Mutating a minibinder against the GAE domain of AP-1 subunit gamma-like 2

The target was the GAE domain of human AP-1 complex subunit gamma-like 2. Its binding site consisted mainly of beta strands, together with adjoining loops.

Target sequence: APIPDLKVFEREGVQLNLSFIRPPENPALLLITITATNFSEGDVTHFICQAAVPKSLQLQLQAPSGNTVPARGGLPITQLFRILNPNKAPLRLKLRLTYDHFHQSVQEIFEVNNLP

Starting minibinder, 79 residues: MSKREIKAFEKIDKLIDKILEEQGLSDEDAWTSYDPPDENGYHRFYAFIKNKIYVYTYYLSEDENKGATGITVEIINLN

Backbone model:
């Protein structure tokens, strides 16, 4: 069955959504695509999403599609995370978001809740 | 994952273990991730421990048994 998406961050029209794939050919692997969108009136620039998992898991980040999300629903940023969890440890994910928006530097650090 | 990549992770993991031991912390206190190499061949490994991010930057060694070489660390304080 498909895994529902998870909206994990919202601030002043900037949103981060996670989508999930568990490839059947590799049950230890979880693929997470983050999608950053911007429905505000100001551009998001210098966008960086850092992610981490507990040491019992392995997280490999792929290059993001870009580092800018233009205002008013501009082209989103996407980025793939590959999580290897061969020992079936509980999945936990911590994110650090940094970006410029409305001429201010934003930093948000949080653990994602309700991971599938 | 290549033999050199595995050896690199093992070397960085030992460095993180030393930090954890020195601070009286366990593996549960460390959160990690890995970037693929950038356009210049730099690999980056991140460890989030308490209010800090340890950013290890390295190259893969030409010696397949050594893994990482030229390891440097930057520490970012998160307050």
């Amino acid at each position: 069955a498909p895994i529902p998406d998870l909206k994990v961050f919202e601030r002043e029209g900037v949103q981060l959504n996670l989508s999930f794939i568990r490839p059947p050919e590799n049950p230890a692997l979880l693929l997470i695509t983050i999608t950053a969108t911007n429905f505000s009136e100001g551009d998001v620039t210098h966008f960086i999403c850092q992610a981490a998992v507990p040491k019992s898991l392995q997280l490999q980040l792929q290059a993001p599609s870009g580092n800018t999300v233009p205002a008013r629903g501009g082209l989103p940023i996407t980025q793939l995370f590959r999580i290897l969890n061969p020992n079936k440890a509980p999945l936990r994910l911590k994110l650090r978001l940094t970006y410029d928006h409305f001429h201010q530097s934003v930093q948000e650090i949080f653990e994602v809740n309700n991971l599938p | 994952m290549s033999k050199r990549e595995i050896k690199a992770f093992e070397k960085i993991d030992k460095l993180i273990d030393k930090i954890l031991e020195e601070q009286g912390l366990s593996d549960e206190d460390a959160w990690t991730s890995y970037d693929p190499p950038d356009e210049n061949g730099y690999h980056r490994f991140y460890a989030f421990i308490k209010n800090k991010i340890y950013v290890y930057t390295y190259y893969l060694s030409e010696d397949e048994n050594k893994g990482a070489t030229g390891i440097t660390v930057e520490i970012i304080n998160l307050n």

All structures and binding outcomes here came from computation, and none was measured.

In the starting model, the binder's first strand lay along the target. Binder T32 made backbone hydrogen bonding contact with target V53, as did binder Y34 with target L59 and L61. Binder S33 hydrogen bonded to the backbone of target A51, and binder W31 rested against target residues 52–54 and 92–94. Target K55 formed salt bridges with D13 and D17 of the binder's first helix.

Each trial mutated the running best, initially this design, and every mutation named is in the binder.

1. T32V left the modelled interaction about as strong as before. Valine resembles threonine in shape, and it kept the strand's backbone bond to target V53 while adding contact with target K55. Binder I16 also met that lysine, whereas binder D27 and A30 stopped packing against it, and binder L78 left target I109. The starting design remained the running best.

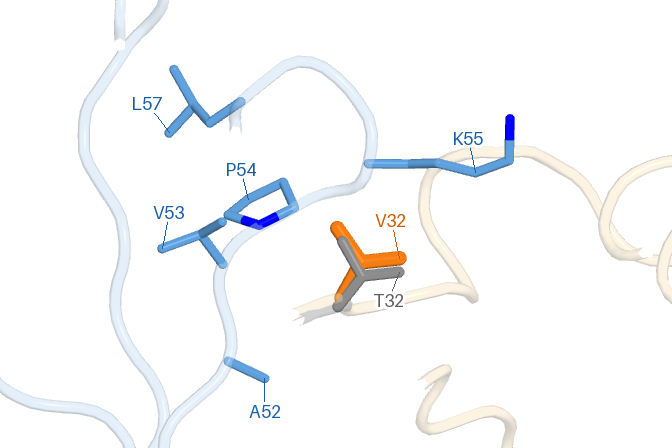
Binder mutation T32V, with the old side chain in gray, the new one in orange, and target A52, V53, P54, K55 and L57 in blue. In every panel, a dashed line is a polar contact in that particular model; the text goes by what most predictions agree on, which may be fewer bonds.

2. I16W with S33F made the modelled interaction much weaker. Helix residue I16 had only grazed target K55, while S33 had bonded to target A51 and nestled against target L59 and L61. The mutant could not be placed reliably on the target. Crowding by the new rings was plausible, but neither could be singled out.

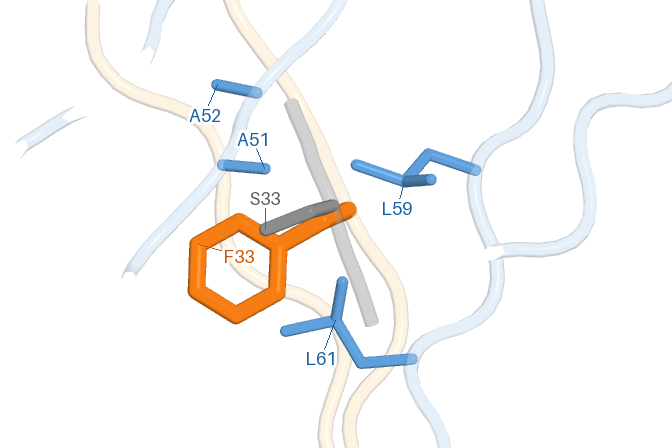
S33F beside target A51, A52, L59 and L61.

3. After D17E and Y46H, the modelled interaction was essentially unchanged. Glutamate kept the negative charge but lost the salt bridge to target K55, suggesting that this bridge was dispensable. On the second strand, histidine brushed target Q50 as lightly as tyrosine had. The pair was not kept.

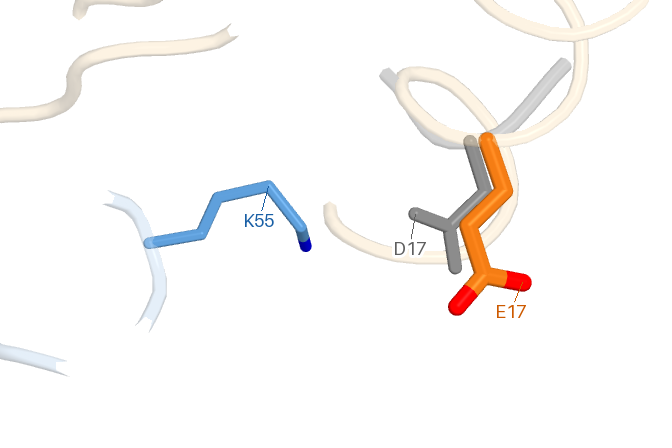
D17E shown with target K55.

4. Combining W31Y and S33M greatly weakened the modelled interaction. The first mutation shrank a ring that had spanned two segments of the target, and the second replaced the serine bonded to target A51 with a long nonpolar chain. No dependable binding arrangement emerged, and either change could have been responsible.

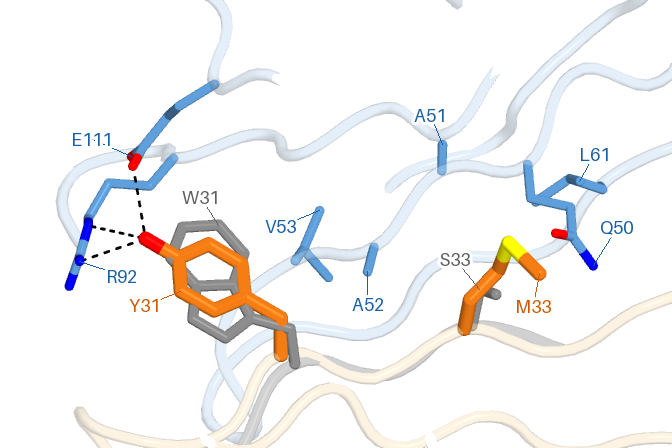
W31Y and S33M among target Q50, A51, A52, V53, L61, R92 and E111.

5. With D17H and S33V, the modelled interaction became far weaker. The binder's placement was uncertain, so new contacts could not be assigned. Because the D17 bridge to target K55 had been lost harmlessly in trial 3, suspicion fell on valine, which lacks serine's hydroxyl, although an effect of the histidine could not be excluded.

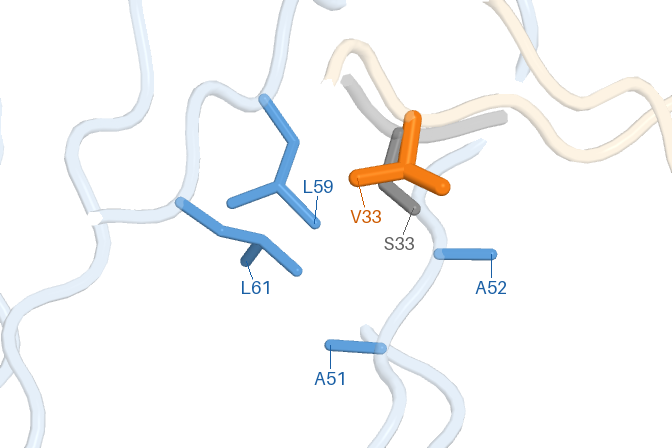
S33V with target A51, A52, L59 and L61.

6. D27W together with Y34M strengthened the modelled interaction, and this design became the running best. In a binder loop, tryptophan took over the aspartate's contact with target K55. Methionine preserved the backbone bonds to target L59 and L61 and the packing against Q60, and also reached target Q58. Binder D17 and A30 lost their interactions with K55. This trial alone could not divide the credit.

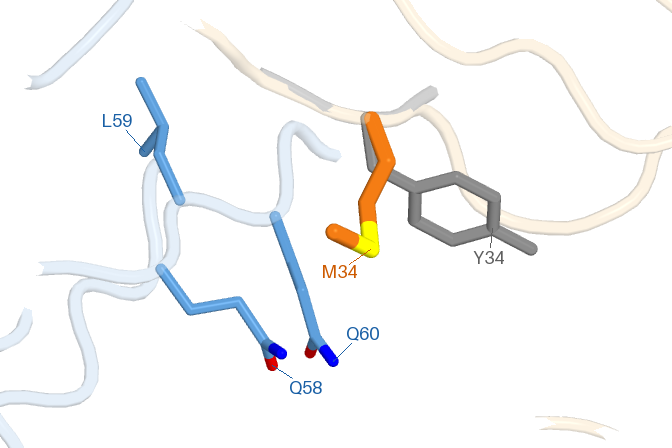
Y34M alongside target Q58, L59 and Q60.

7. The reversion M34Y made the modelled interaction much stronger and was carried forward. Tyrosine kept the same backbone bonds but packed against target L59 in place of Q58, and binder P36 gained contact with target Q60. The running best now differed from the start only by D27W. That mutation was therefore beneficial by itself, and in trial 6 it had masked the cost of methionine.

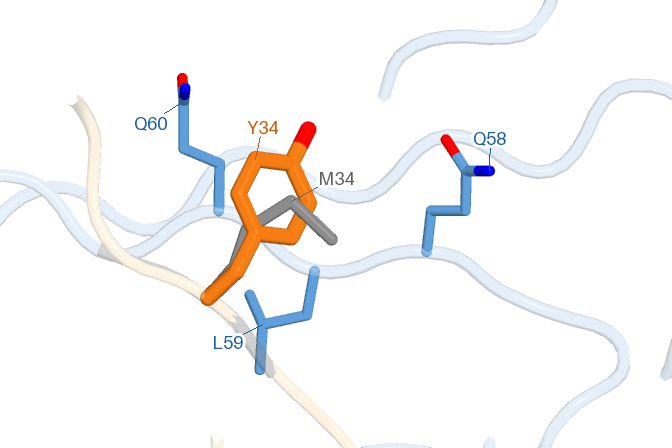
M34Y alongside target Q58, L59 and Q60.

8. T32V, now made in the design containing W27, gave a much weaker modelled interaction. The backbone bond to target V53 survived, but binder S33, P36 and I53 lost their packing against target L61, Q60 and R96, respectively. These scattered losses suggested a small shift of the binder. A mutation that had been neutral in trial 1 was thus costly in a nearly identical sequence.

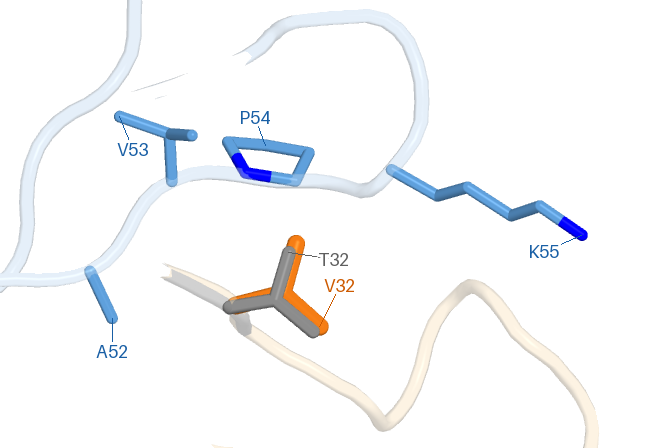
T32V near target A52, V53, P54 and K55.

9. S33W paired with F48E sharply weakened the modelled interaction. The binder settled into a different position, where W33 touched target Q50 and L61 without the serine's bond to A51. On the second strand, E48 exchanged phenylalanine's packing against target A52 for a hydrogen bond to Q50 and a salt bridge with R96. These polar contacts apparently did not compensate for losing the original arrangement.

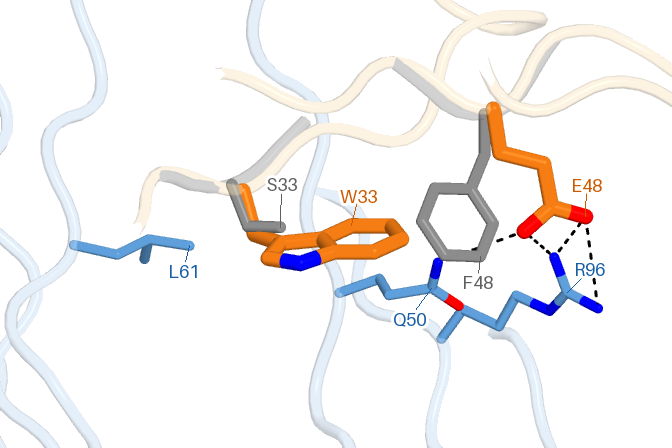
S33W and F48E with target Q50, L61 and R96, the old binder overlaid on the new pose.

10. W31V and S33L together left the modelled interaction far weaker. In the running best, W31 had covered target residues 52–54, 92–94 and E111, an area that valine is probably too small to span. Leucine removed the hydroxyl beside target A51. The mutant had no trustworthy placement, and the two effects could not be separated.

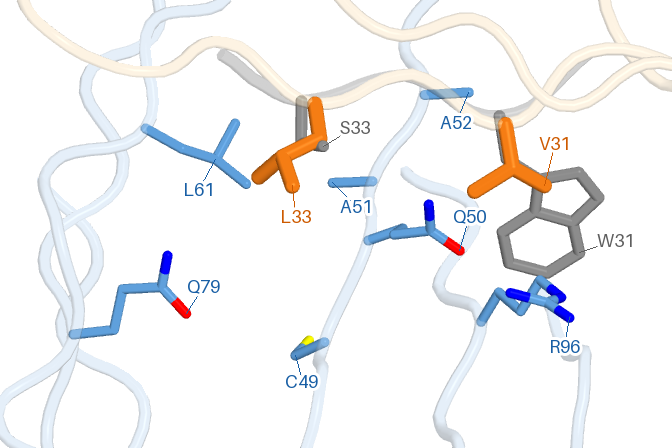
W31V and S33L with target residues including Q50, A51, A52, L61 and R96, the old binder overlaid on the new pose.

11. W31K alone produced a much weaker modelled interaction, isolating the importance of this position. Lysine replaced a broad ring with a flexible, positively charged chain where target R92 and K94 had been neighbors. Lost packing and charge repulsion were both reasonable explanations, but the predicted complex was too uncertain to confirm either.

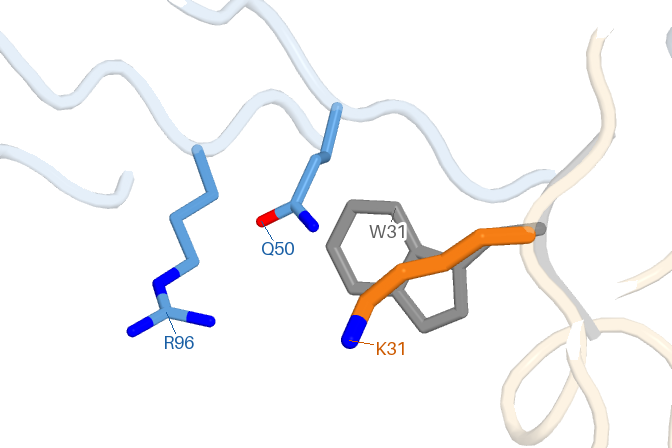
W31K with target Q50 and R96, the old binder superimposed on the new pose.

12. Under W27E, the modelled interaction weakened greatly. Glutamate still touched target K55, and binder D17 and A30 regained their salt bridge and backbone bond to that residue. However, binder P36 lost target Q60, and binder L78 lost a hydrogen bond to target Q107. Tryptophan had now outperformed both acidic residues here, perhaps because an aromatic face suits this lysine better than another opposite charge does.

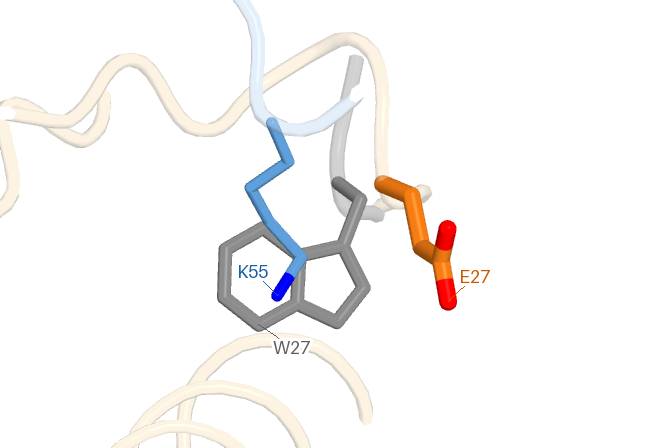
W27E next to target K55.

13. F48W with L78I made the modelled interaction slightly stronger, and both entered the running best. Where phenylalanine had packed only against target A52, the larger tryptophan also reached Q50, A51, K94, L95 and R96. Near the binder's end, isoleucine kept leucine's contacts with target R96, I109 and Q107, while binder I53 lost contact with R96. The wider packing pointed to W48 as the likelier contributor, but neither mutation was tested alone.

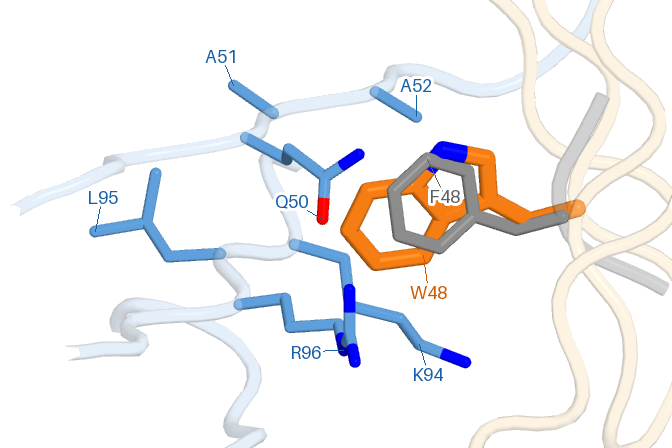
F48W among target Q50, A51, A52, K94, L95 and R96.

14. D13Q made no appreciable difference to the modelled interaction and was not retained. The neutral glutamine gave up the helix's salt bridge to target K55 and scarcely touched the lysine. As in trial 3, a charge pair with K55 seemed to contribute little, possibly because water competes well for such groups.

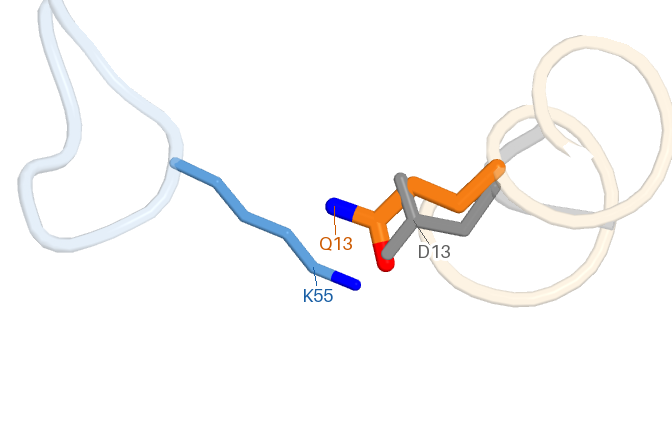
D13Q shown with target K55.

15. S33W plus P36Q weakened the modelled interaction. Tryptophan spread across target Q50, A51, A52, L59 and L61 but lost the hydrogen bond to A51. In the following binder loop, Q36 bonded to the backbone of target L61 and A63. Elsewhere, binder W31 lost target E111, binder Y46 lost target L61, and binder W48 traded target Q50 for I109. The new bulk may have displaced its neighbors, although the glutamine's share was unknown.

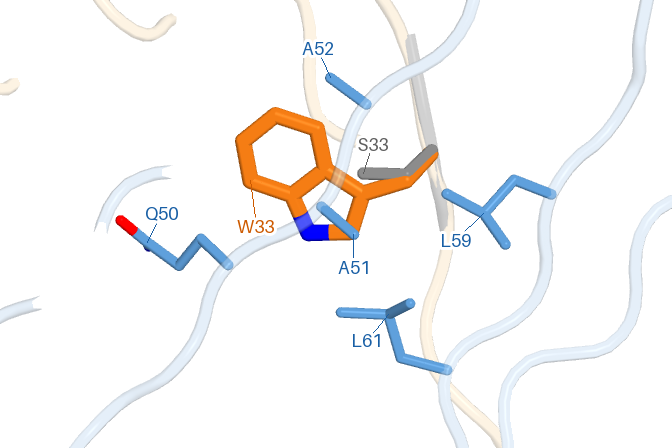
S33W beside target Q50, A51, A52, L59 and L61.

16. With W31F, the modelled interaction held roughly steady. Phenylalanine kept the packing against target A52, V53, P54, R92 and K94, giving up L93 and E111. A smaller aromatic ring therefore seemed sufficient to cover the important part of this patch. The running best retained W31.

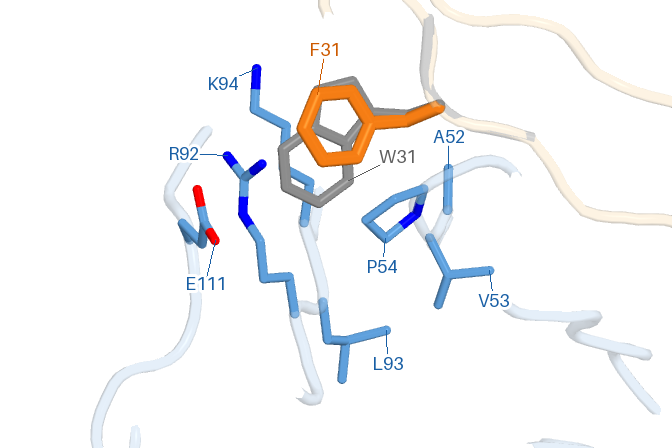
W31F among target A52, V53, P54, R92, L93, K94 and E111.

17. A30M and Y34I yielded a weaker modelled interaction. Methionine packed against target K55 from a loop position where alanine had made only glancing contact. Isoleucine kept the strand's backbone bonds but packed against target Q58 instead of L59 and Q60, while binder P36 and Y46 lost target Q60 and L61, respectively. The resemblance to M34 suggested that losing tyrosine was the cause, without clearing A30M.

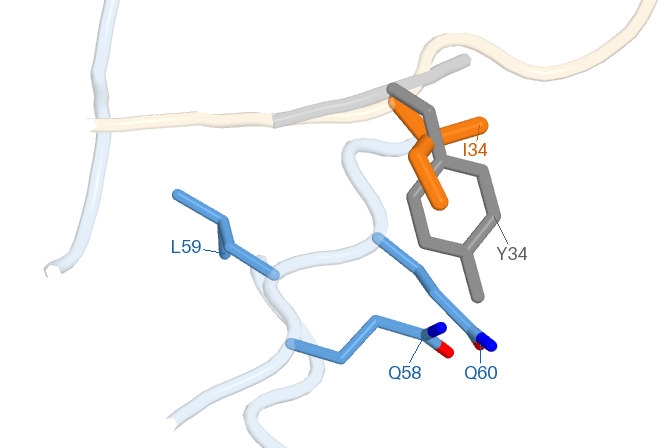
Y34I alongside target Q58, L59 and Q60.

The best design overall came from trial 13 and carried D27W, F48W and L78I. Its interface was predicted with confidence, and its modelled interaction was much stronger than that of the start.

Final sequence: MSKREIKAFEKIDKLIDKILEEQGLSWEDAWTSYDPPDENGYHRFYAWIKNKIYVYTYYLSEDENKGATGITVEIININ

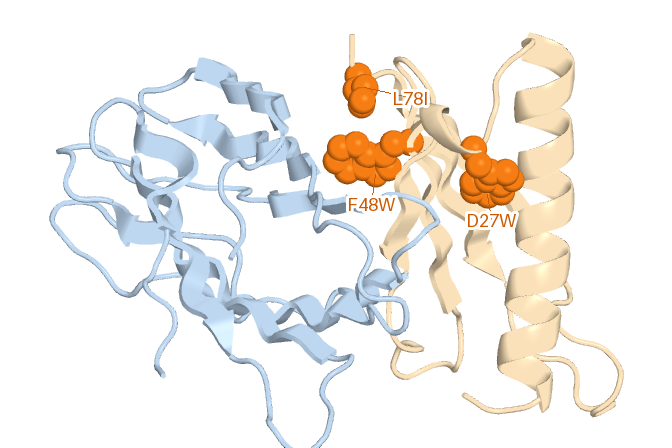
The final complex, with the target in pale blue, the binder in pale orange, and side chains that differ from the start as orange spheres.

For this target, the predictions favor a binder strand, residues 31–34, whose backbone pairs with target V53, L59 and L61. They favor tryptophan or phenylalanine at binder position 31, against target P54, R92 and K94, followed by threonine at 32, a small serine at 33 bonding to target A51, and tyrosine at 34 over target L59 and Q60. Outside that strand, the clearest preference is for tryptophan at binder position 27, against target K55. Tryptophan at 48 with isoleucine at 78, both touching target R96, adds a slight predicted advantage.

The predictions disfavor lysine at binder position 31, an acidic residue at 27, methionine and probably isoleucine at 34, and valine at 32 once W27 is present. Every larger replacement for S33 also fared worse, though always alongside another mutation. Individual salt bridges to target K55 appear expendable, so the predictions favor preserving the strand's fit and the aromatic packing around it over adding charge pairs.